Student: The target is a globin from Betaproteobacteria: MSNIAQRLGREVIDTVSRQFYAQIRVHPRLAPIFAVVHDWPQHEAHISHFWWTVLGGDAYLDNQYNVARKHLDIGVTPALVDEWLALFEPVVRQHVVSPDADEWLRKARMIGQSIALMNTPLD

The starting binder is an antibody Fv, numbered sequentially along each chain: VH: QVQLVQSGAEVKKPGASVKVSCKASGYTDDFAVMHWVRQAPGQGLEWMGRILIDNGRTKYAPRLQDRVTMTRDTSTSTVYMELSSLRSEDTAVYYCARLELYFFESMYWGQGTTVTVSS VL: DVVMTQSPLSLPVTLGQPASISCKSSQSLVNKYGNTFLNWFQQRPGQSPRRLIYEVSRRSSGVPDRFSGSGSGTDFTLKISRVEAEDVGVYYCMQDLQFPVTFGQGTRLEIK

Predicted complex (target, then binder):
């Protein structure tokens, strides 16, 4: 077992996704932007699959989920990416030990930087 | 298994424009950056700019900003770089390079396009 | 512009021996999240560049483990533990934290 996804398994990744979005739903600044989500189990399943592939796993769902487009569509700003990462880190560390937690969070920070880039105003 | 194939070599006169294409195959996601980098004969690498594939937003090197335009056509998976008002110092090999924004482990380069500007 | 300075610019190495290349940036390459935007590229004679290392120390796909990167802040090093014949070429460091993206001058590695 050579990648993080295989070491953690889908159940751990699902749990992180579920607990993270439970906190999103009650977060004063993040919850309003996710108000368009009507099927949280489906959203969480898509996010779990996204993380599974980012962490090295082979896709098990249709690979059309576009995380960047979803965040652009709901208006995630660079400042909200900062809050998103701050909320995500404790959830990951609660379920995943180092060094795998550190690597997952490093990837999350790089993806957050990319989303912030996509939402930065034009010069 | 992403491959980037660039258009063929060009010979241009000073003052003309050149448009180089870079076609991607084998990719499954638009969340990526296409960079353009050039290399004059015997010289190092010079970054020209980049285009975000998903939304077409561009950032250009200040030295080239007045002369360079980058566009993309997502229906054909092709990115274009156009350089206008060519000078002899624009003689170089022009490379496209693709960076996936979810999967940073992979970066892909085109084969290069030689542009020769001579009177 | 962030200036990237490599040393040495020419590096003759005996096959099987280690090689080391230094890169210094004029500004920190660390973003607010703690990620460091330092990359290493290899260009073999007659070929396109390819990325060896990203985020200081992370090998790109297909890059042998004899290549390693280290450093922090503004000072970075690329090491080849045992130089092979196919390692001949020019090596560039590059930063992509700030625009414009900038490369070092290149280090030409040759087998002596």
């Amino acid at each position: 077992m050579s990648n993080i996804a295989q070491r953690l398994g889908r159940e751990v990744i699902d749990t992180v996704s579920r607990q993270f979005y439970a906190q999103i739903r009650v977060h004063p600044r993040l919850a309003p932007i996710f108000a368009v989500v009507h099927d949280w189990p489906q959203h969480e399943a898509h996010i779990s699959h996204f993380w599974w592939t980012v962490l090295g796993g082979d896709a098990y769902l249709d690979n059309q989920y576009n995380v960047a487009r979803k965040h652009l569509d709901i208006g995630v700003t660079p400042a909200l990416v900062d809050e998103w990462l701050a909320l995500f880190e404790p959830v990951v560390r609660q379920h995943v030990v180092s060094p795998d937690a550190d690597e997952w969070l490093r990837k999350a920070r790089m993806i957050g930087q990319s989303i912030a880039l996509m939402n930065t105003p034009l010069d | 298994q992403v491959q980037l194939v660039q258009s063929g070599a060009e010979v241009k006169k000073p003052g003309a424009s050149v448009k180089v294409s870079c076609k991607a195959s084998g990719y499954t996601d638009d969340f990526a950056v296409m960079h353009w980098v050039r290399q004059a004969p015997g010289q190092g690498l010079e970054w020209m700019g980049r285009i975000l594939i998903d939304n077409g937003r561009t950032k250009y090197a200040p030295r080239l900003q007045d002369r360079v335009t980058m566009t993309r056509d997502t229906s054909t998976s092709t990115v274009y770089m156009e350089l206008s008002s060519l000078r002899s110092e624009d003689t170089a090999v022009y490379y496209c390079a693709r960076l996936e924004l979810y999967f940073f482990e992979s970066m892909y380069w085109g084969q290069g396009t030689t542009v020769t500007v001579s009177s | 512009d962030v200036v990237m300075t490599q040393s040495p610019l020419s590096l003759p190495v005996t096959l099987g021996q280690p090689a080391s290349i230094s890169c210094k940036s004029s500004q920190s390459l660390v973003n607010k999240y703690g990620n460091t935007f330092l990359n290493w590229f290899q260009q073999r004679p007659g070929q396109s560049p390819r990325r060896l290392i990203y985020e200081v120390s992370r090998r790109s796909s297909g890059v042998p483990d004899r290549f390693s990167g280290s450093g922090s802040g503004t000072d970075f090093t690329l090491k080849i533990s045992r130089v092979e014949a196919e390692d001949v070429g020019v090596y560039y460091c590059m930063q992509d934290l700030q625009f414009p993206v900038t490369f070092g001058q290149g280090t030409r590695l040759e087998i002596k």

How does it sit?

Tutor: All structures and binding effects here are computed estimates, untested by experiment. In CDR-H3, heavy-chain Tyr102, Phe103 and Phe104 cover target Phe50, Val54, Met110 and Ile111. Heavy-chain Phe31 and Leu52 meet target Met118, while light-chain Tyr33 lies against target Asp82, Leu85 and Arg109. Both chains add salt bridges. This design is our reference until a mutant beats it.

Student: Does the heavy-chain R57W mutant outperform the reference at binding?

Tutor: No, they are predicted to perform alike. Arginine hydrogen-bonds to the backbone of target Met118 and Thr120, whereas tryptophan lies along Met118 through Pro121. The packing may offset the lost bonds, and the reference stays.

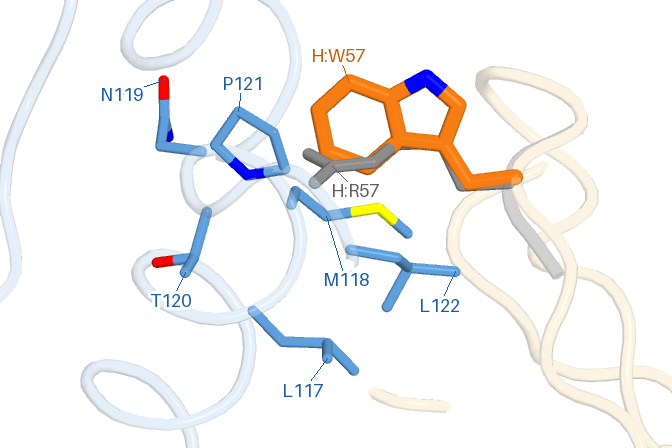
Heavy-chain R57W beside target Met118 to Leu122, with the old side chain gray, the new one orange and target residues blue. Each close-up shows one of several predicted models, with close polar atoms joined by dashes; the text counts only contacts that most of the models share.

Student: What happens to binding if we go with heavy-chain F104Q?

Tutor: It is predicted to improve. Glutamine keeps the contact with target Met110 and adds a hydrogen bond to Ser114, which a phenyl ring cannot supply. Heavy-chain Leu101 also bonds to that serine through its backbone, and heavy-chain Phe103 gains target Lys107 and Ile111. An amide seems to suit this polar edge of the hydrophobic patch. This becomes the reference.

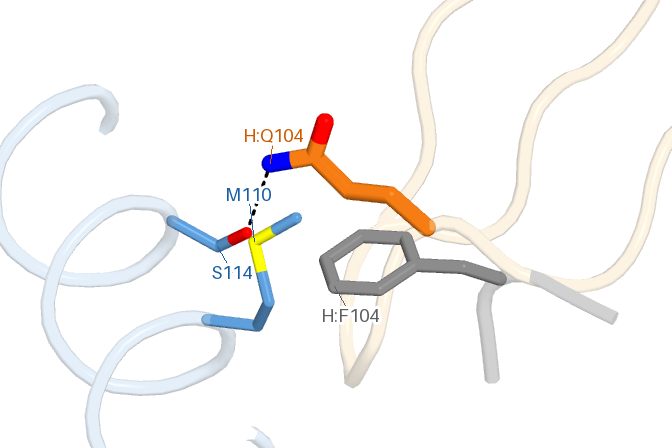
Heavy-chain F104Q near target Met110 and Ser114, with the old binder laid onto the new pose.

Student: Do heavy-chain N55W and Q104L with light-chain E55I reduce affinity?

Tutor: Yes, predicted affinity falls sharply, and no reliable pose emerges. In the reference, heavy-chain Asn55 and Gln104 hydrogen-bond to the target's Met118 backbone and Ser114, and light-chain Glu55 pairs with target Arg106. Hydrophobic replacements probably sacrifice these links, though none can be blamed individually.

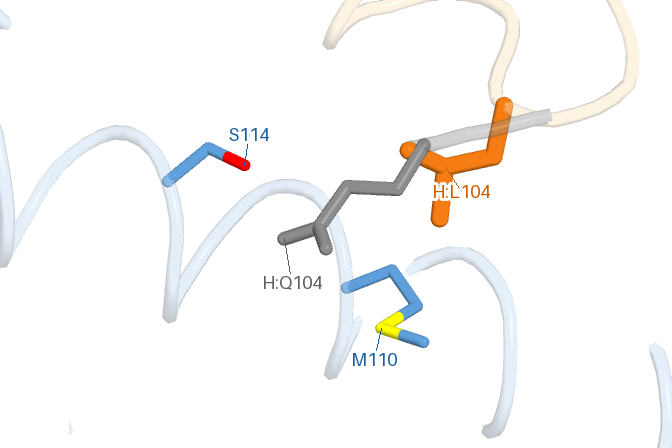
Heavy-chain Q104L near target Met110 and Ser114, with the mutant laid onto the reference pose.

Student: Does light-chain N31W with Y33F outperform the reference?

Tutor: No, it is predicted to underperform badly. Light-chain Asn31 hydrogen-bonds to target Gln113, and light-chain Tyr33 to target Asp82. Adding bulk and removing the hydroxyl could disrupt both, but the mutant's placement is too uncertain to tell.

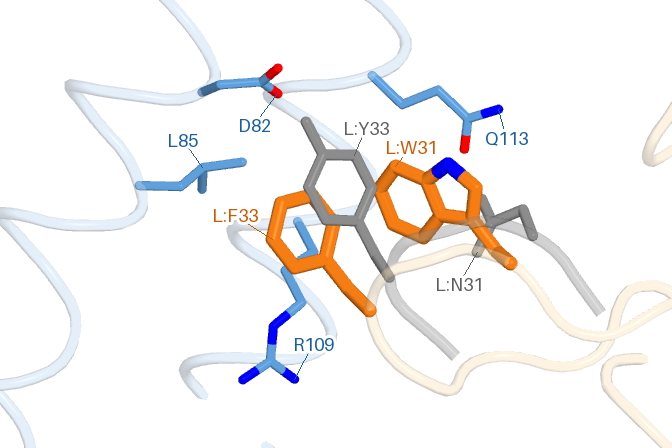
Light-chain N31W and Y33F with target Asp82, Leu85, Arg109 and Gln113.

Student: What happens with heavy-chain F31V and N55Q plus light-chain Y33D?

Tutor: Predicted binding gets much weaker, with no trustworthy pose. Valine probably covers less of target Ala68, Leu72, Ile115 and Met118 than phenylalanine does. The longer glutamine may miss the Met118 backbone, and aspartate could repel target Asp82. These effects cannot be separated.

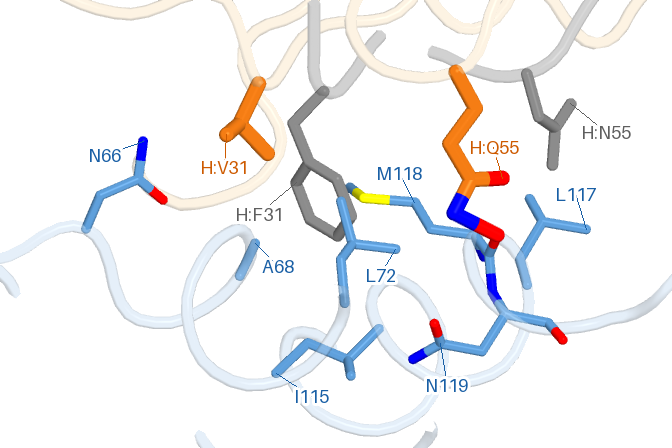
Heavy-chain F31V and N55Q with target Ala68, Leu72, Ile115 and Met118.

Student: Do heavy-chain Y102F and F103L with light-chain N35L reduce affinity?

Tutor: No, modelled affinity increases. Heavy-chain Phe102 gives up tyrosine's hydrogen bonds to the target backbone and rests against target Phe50 and Ile111. Heavy-chain Leu103 retains target Val54, Lys107 and Ile111. Light-chain Leu35 touches target Arg109 as well as Met110. Nonpolar side chains plausibly suit these surfaces, but the credit belongs to the trio, which enters the reference.

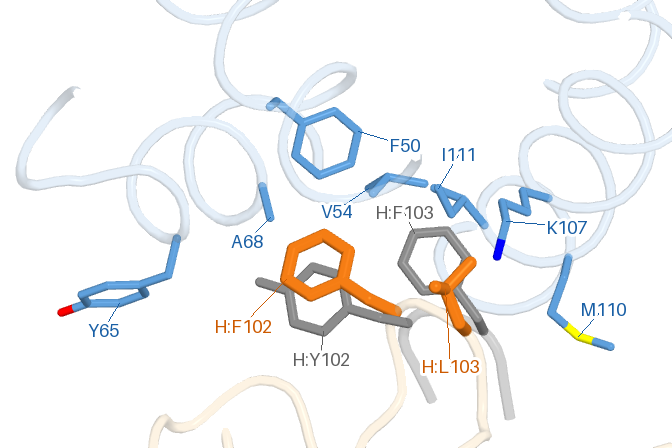
Heavy-chain Y102F and F103L with target Phe50, Val54, Lys107 and Ile111.

Student: Do heavy-chain L103F and Q104F with light-chain Y33R outperform that reference?

Tutor: No, the predictions are similar, so it stays. Heavy-chain Phe104 trades the bond to target Ser114 for contact with Ile111, and heavy-chain Phe103 shifts toward target Thr53. Light-chain Arg33 replaces ring packing with a salt bridge to target Asp82 and hydrogen bonds to Arg109 and Gln113. Gains and losses may cancel.

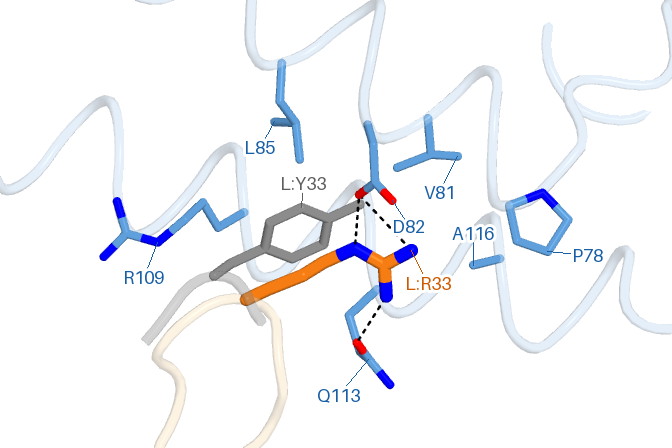
Light-chain Y33R with target Asp82, Leu85, Arg109 and Gln113.

Student: What happens if we go with heavy-chain R50N and light-chain R58K?

Tutor: Binding is expected to get much weaker. The lysine loses arginine's salt bridge to target Glu103 yet remains near the positive target Arg106. Heavy-chain Arg50 only grazes target Leu117, but the mutant's pose shifts, and several heavy-chain contacts with target Leu117 and Met118 disappear. That arginine may support neighboring loops, although either replacement could be responsible.

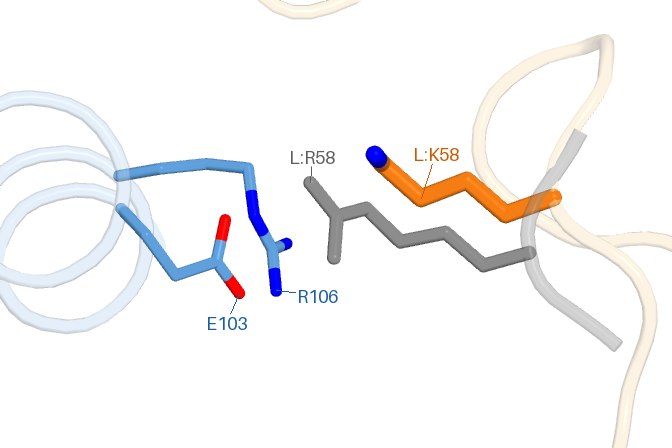
Light-chain R58K with target Glu103 and Arg106.

Student: Do heavy-chain D29Y, F102Y and Q104P reduce affinity?

Tutor: Yes, predicted affinity decreases. Heavy-chain Tyr29 gains a hydrogen bond to target Thr53, and heavy-chain Tyr102 keeps target Phe50 and Ile111. However, target Ser114 loses its bonds to heavy-chain positions 104 and 101. Proline lacks glutamine's side-chain amide and constrains the backbone, making it a plausible but unproven cause.

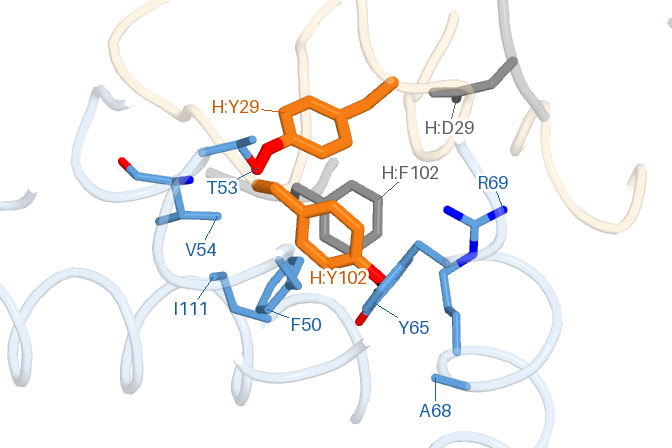
Heavy-chain D29Y and F102Y with target Phe50, Thr53, Tyr65 and Ile111.

Student: Does heavy-chain D54N with F102G outperform the reference?

Tutor: No, they are computed to bind about equally, and the reference stands. Asparagine keeps aspartate's contact with target Met118. Glycine loses target Phe50 and Ile111, while its backbone takes over the bond to target Ser114 from heavy-chain Leu101. The contacts do not explain why losing the ring costs so little.

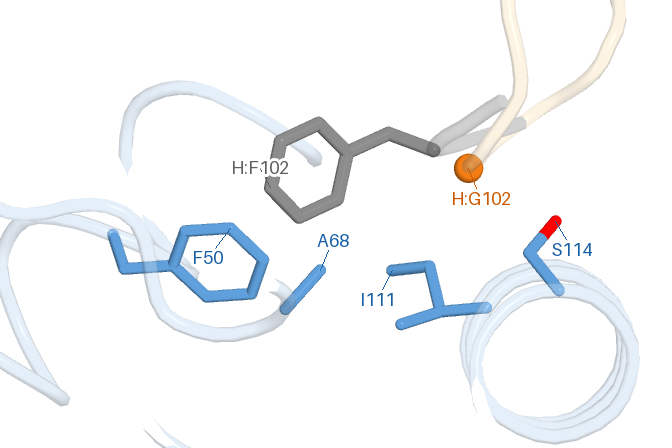
Heavy-chain F102G with target Phe50, Ala68, Ile111 and Ser114.

Student: What happens with heavy-chain D54Y and light-chain Y33L?

Tutor: Predicted binding is roughly unchanged, so neither is kept. Leucine loses the hydrogen bond to target Asp82, but still covers Leu85 and Arg109 and bonds to the latter through its backbone. The new heavy-chain tyrosine reaches target Leu72, perhaps compensating.

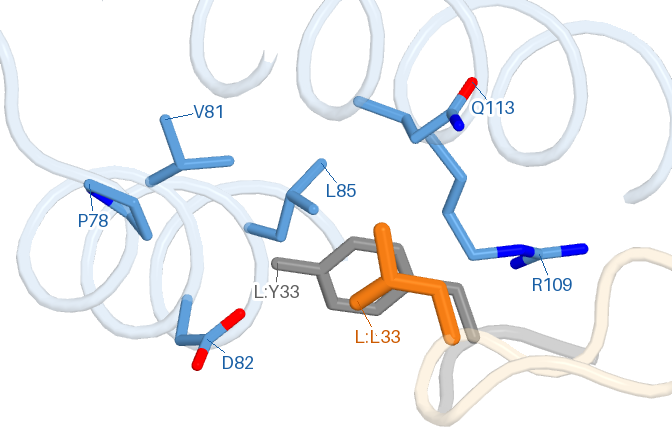
Light-chain Y33L with target Asp82, Leu85 and Arg109.

Student: Does light-chain E55W reduce affinity?

Tutor: Yes, modelled affinity decreases. Tryptophan touches target Arg106 and Met110 but cannot reproduce glutamate's salt bridge to that arginine. Heavy-chain Glu105 loses its bridge to it too. This single replacement suggests that charge pairing matters more here than bulk.

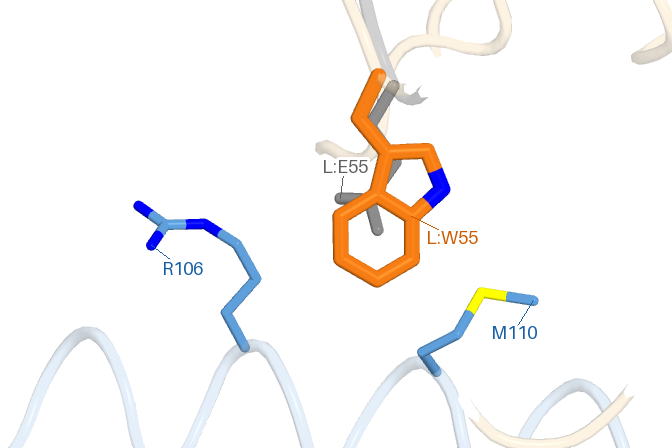
Light-chain E55W with target Arg106 and Met110.

Student: Does heavy-chain D54F with light-chain Y33E outperform the reference?

Tutor: No, it is predicted to fall far short. Phenylalanine adds contact with target Arg69 and Leu72, but glutamate loses tyrosine's packing and puts a negative charge beside target Asp82. Some CDR-H3 contacts also vanish. Since another aromatic is tolerated at heavy-chain 54, glutamate is the likelier cause.

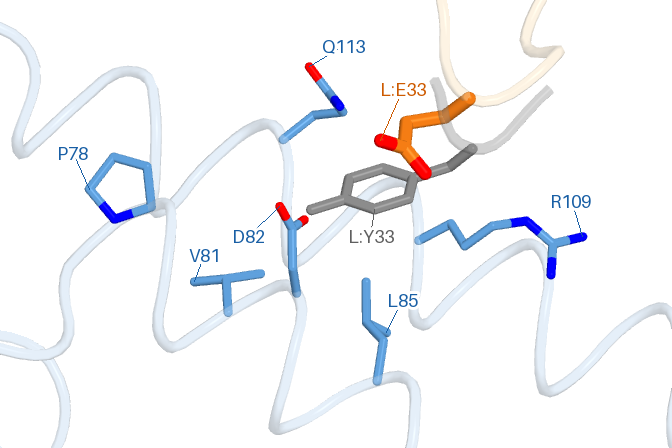
Light-chain Y33E with target Val81, Asp82, Leu85 and Arg109.

Student: What happens if we go with light-chain Y33G?

Tutor: Computed binding gets weaker. Glycine makes a backbone hydrogen bond to target Arg109, but the bond to Asp82 and the ring's cover over Val81, Leu85 and Arg109 are gone. The position seems to need a side chain that engages this helical surface, as leucine and arginine do in different ways.

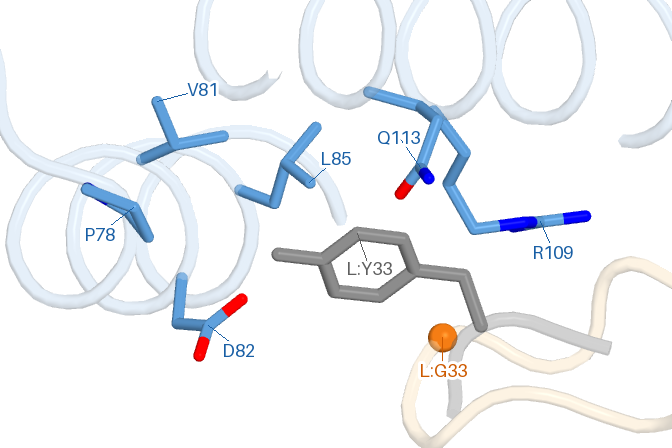
Light-chain Y33G with target Val81, Asp82, Leu85 and Arg109.

Student: Do heavy-chain R57K and F102L reduce affinity?

Tutor: No, predicted affinity increases, and both enter the reference. Lysine keeps the bond to the target's Thr120 backbone and the contact with Leu122, while losing the Met118 bond. Leucine retains target Phe50 and Ile111, and heavy-chain Phe31 regains target Ala68. A subtly better fit is possible, but the contacts give no clear explanation.

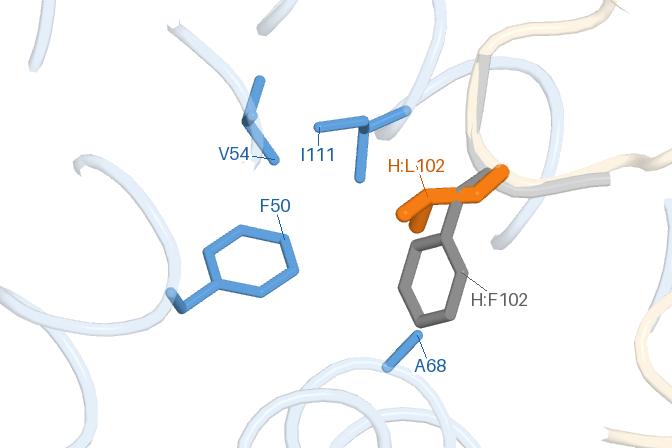
Heavy-chain F102L with target Phe50, Val54, Ala68 and Ile111.

Student: Does heavy-chain R50E with L102F outperform this reference?

Tutor: No, its predicted binding is far weaker. Phenylalanine still meets target Phe50 and Ile111, while glutamate has no stable target contact. Heavy-chain Asn55, Lys57 and Lys59 lose their links to target Met118, Leu122 and Asp123, respectively. Because phenylalanine serves in the previous reference, the charge reversal is more suspect, perhaps unsettling CDR-H2.

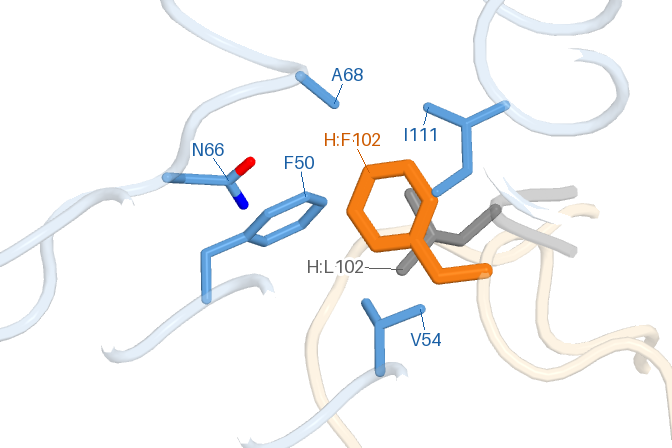
Heavy-chain L102F with target Phe50, Val54, Ala68 and Ile111.

Student: What happens with heavy-chain K59W and light-chain R58D?

Tutor: Binding is predicted to weaken greatly. Tryptophan touches target Leu117 but forfeits lysine's salt bridge to Asp123. Aspartate pairs with target Arg106 but faces the negative Glu103, formerly arginine's partner. Losing the pairings with both target acids probably outweighs the gains.

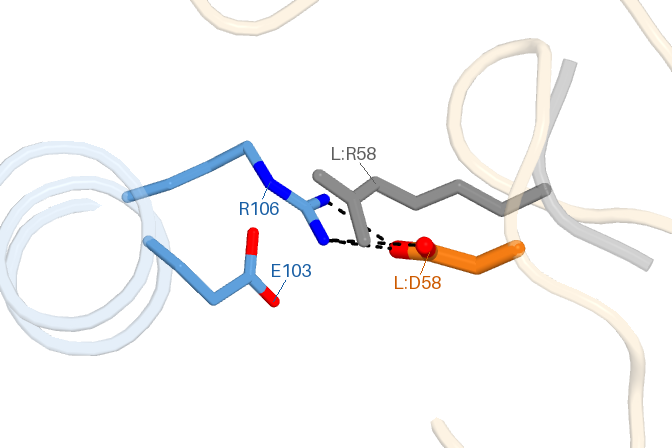
Light-chain R58D with target Glu103 and Arg106.

Student: Which design is best overall?

Tutor: The one carrying heavy-chain R57K, Y102L, F103L and F104Q with light-chain N35L. It is predicted to bind far better than the start, with a confidently modelled interface: VH: QVQLVQSGAEVKKPGASVKVSCKASGYTDDFAVMHWVRQAPGQGLEWMGRILIDNGKTKYAPRLQDRVTMTRDTSTSTVYMELSSLRSEDTAVYYCARLELLLQESMYWGQGTTVTVSS VL: DVVMTQSPLSLPVTLGQPASISCKSSQSLVNKYGLTFLNWFQQRPGQSPRRLIYEVSRRSSGVPDRFSGSGSGTDFTLKISRVEAEDVGVYYCMQDLQFPVTFGQGTRLEIK

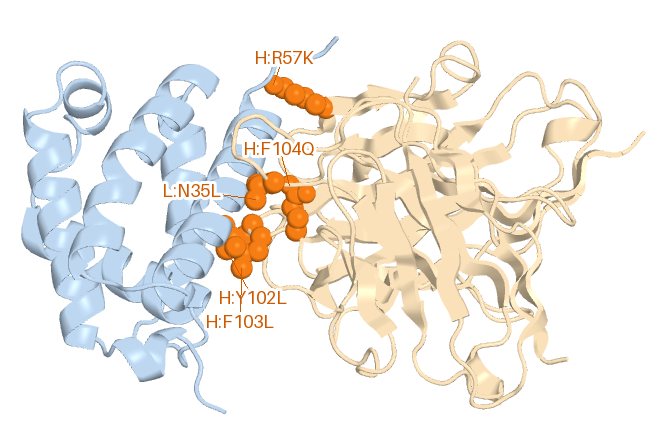
The final complex, with the target pale blue, the binder pale orange and side chains that differ from the start as orange spheres.

Student: What does this target want from a binder?

Tutor: The predictions favor a hydrophobic center with matched polar edges. Leucines at heavy-chain 102 and 103 suit target Phe50, Val54 and Ile111, although 102 appears fairly tolerant. Heavy-chain Phe31 and Leu52 cover target Met118, and light-chain Leu35 and Phe37 cover target Met110. The clearest single gain is heavy-chain Gln104, which hydrogen-bonds to target Ser114.

Around that center, they favor light-chain Tyr33 against target Asp82 and Leu85, light-chain Glu55 opposite target Arg106, light-chain Arg58 opposite target Glu103, and heavy-chain Lys59 opposite target Asp123. They disfavor glycine at light-chain 33 and trading the charge at light-chain 55 for bulk. Less certainly, because the evidence comes from combined replacements, they argue against acids at light-chain 33, proline at heavy-chain 104, and replacing heavy-chain Arg50, however little it touches the target.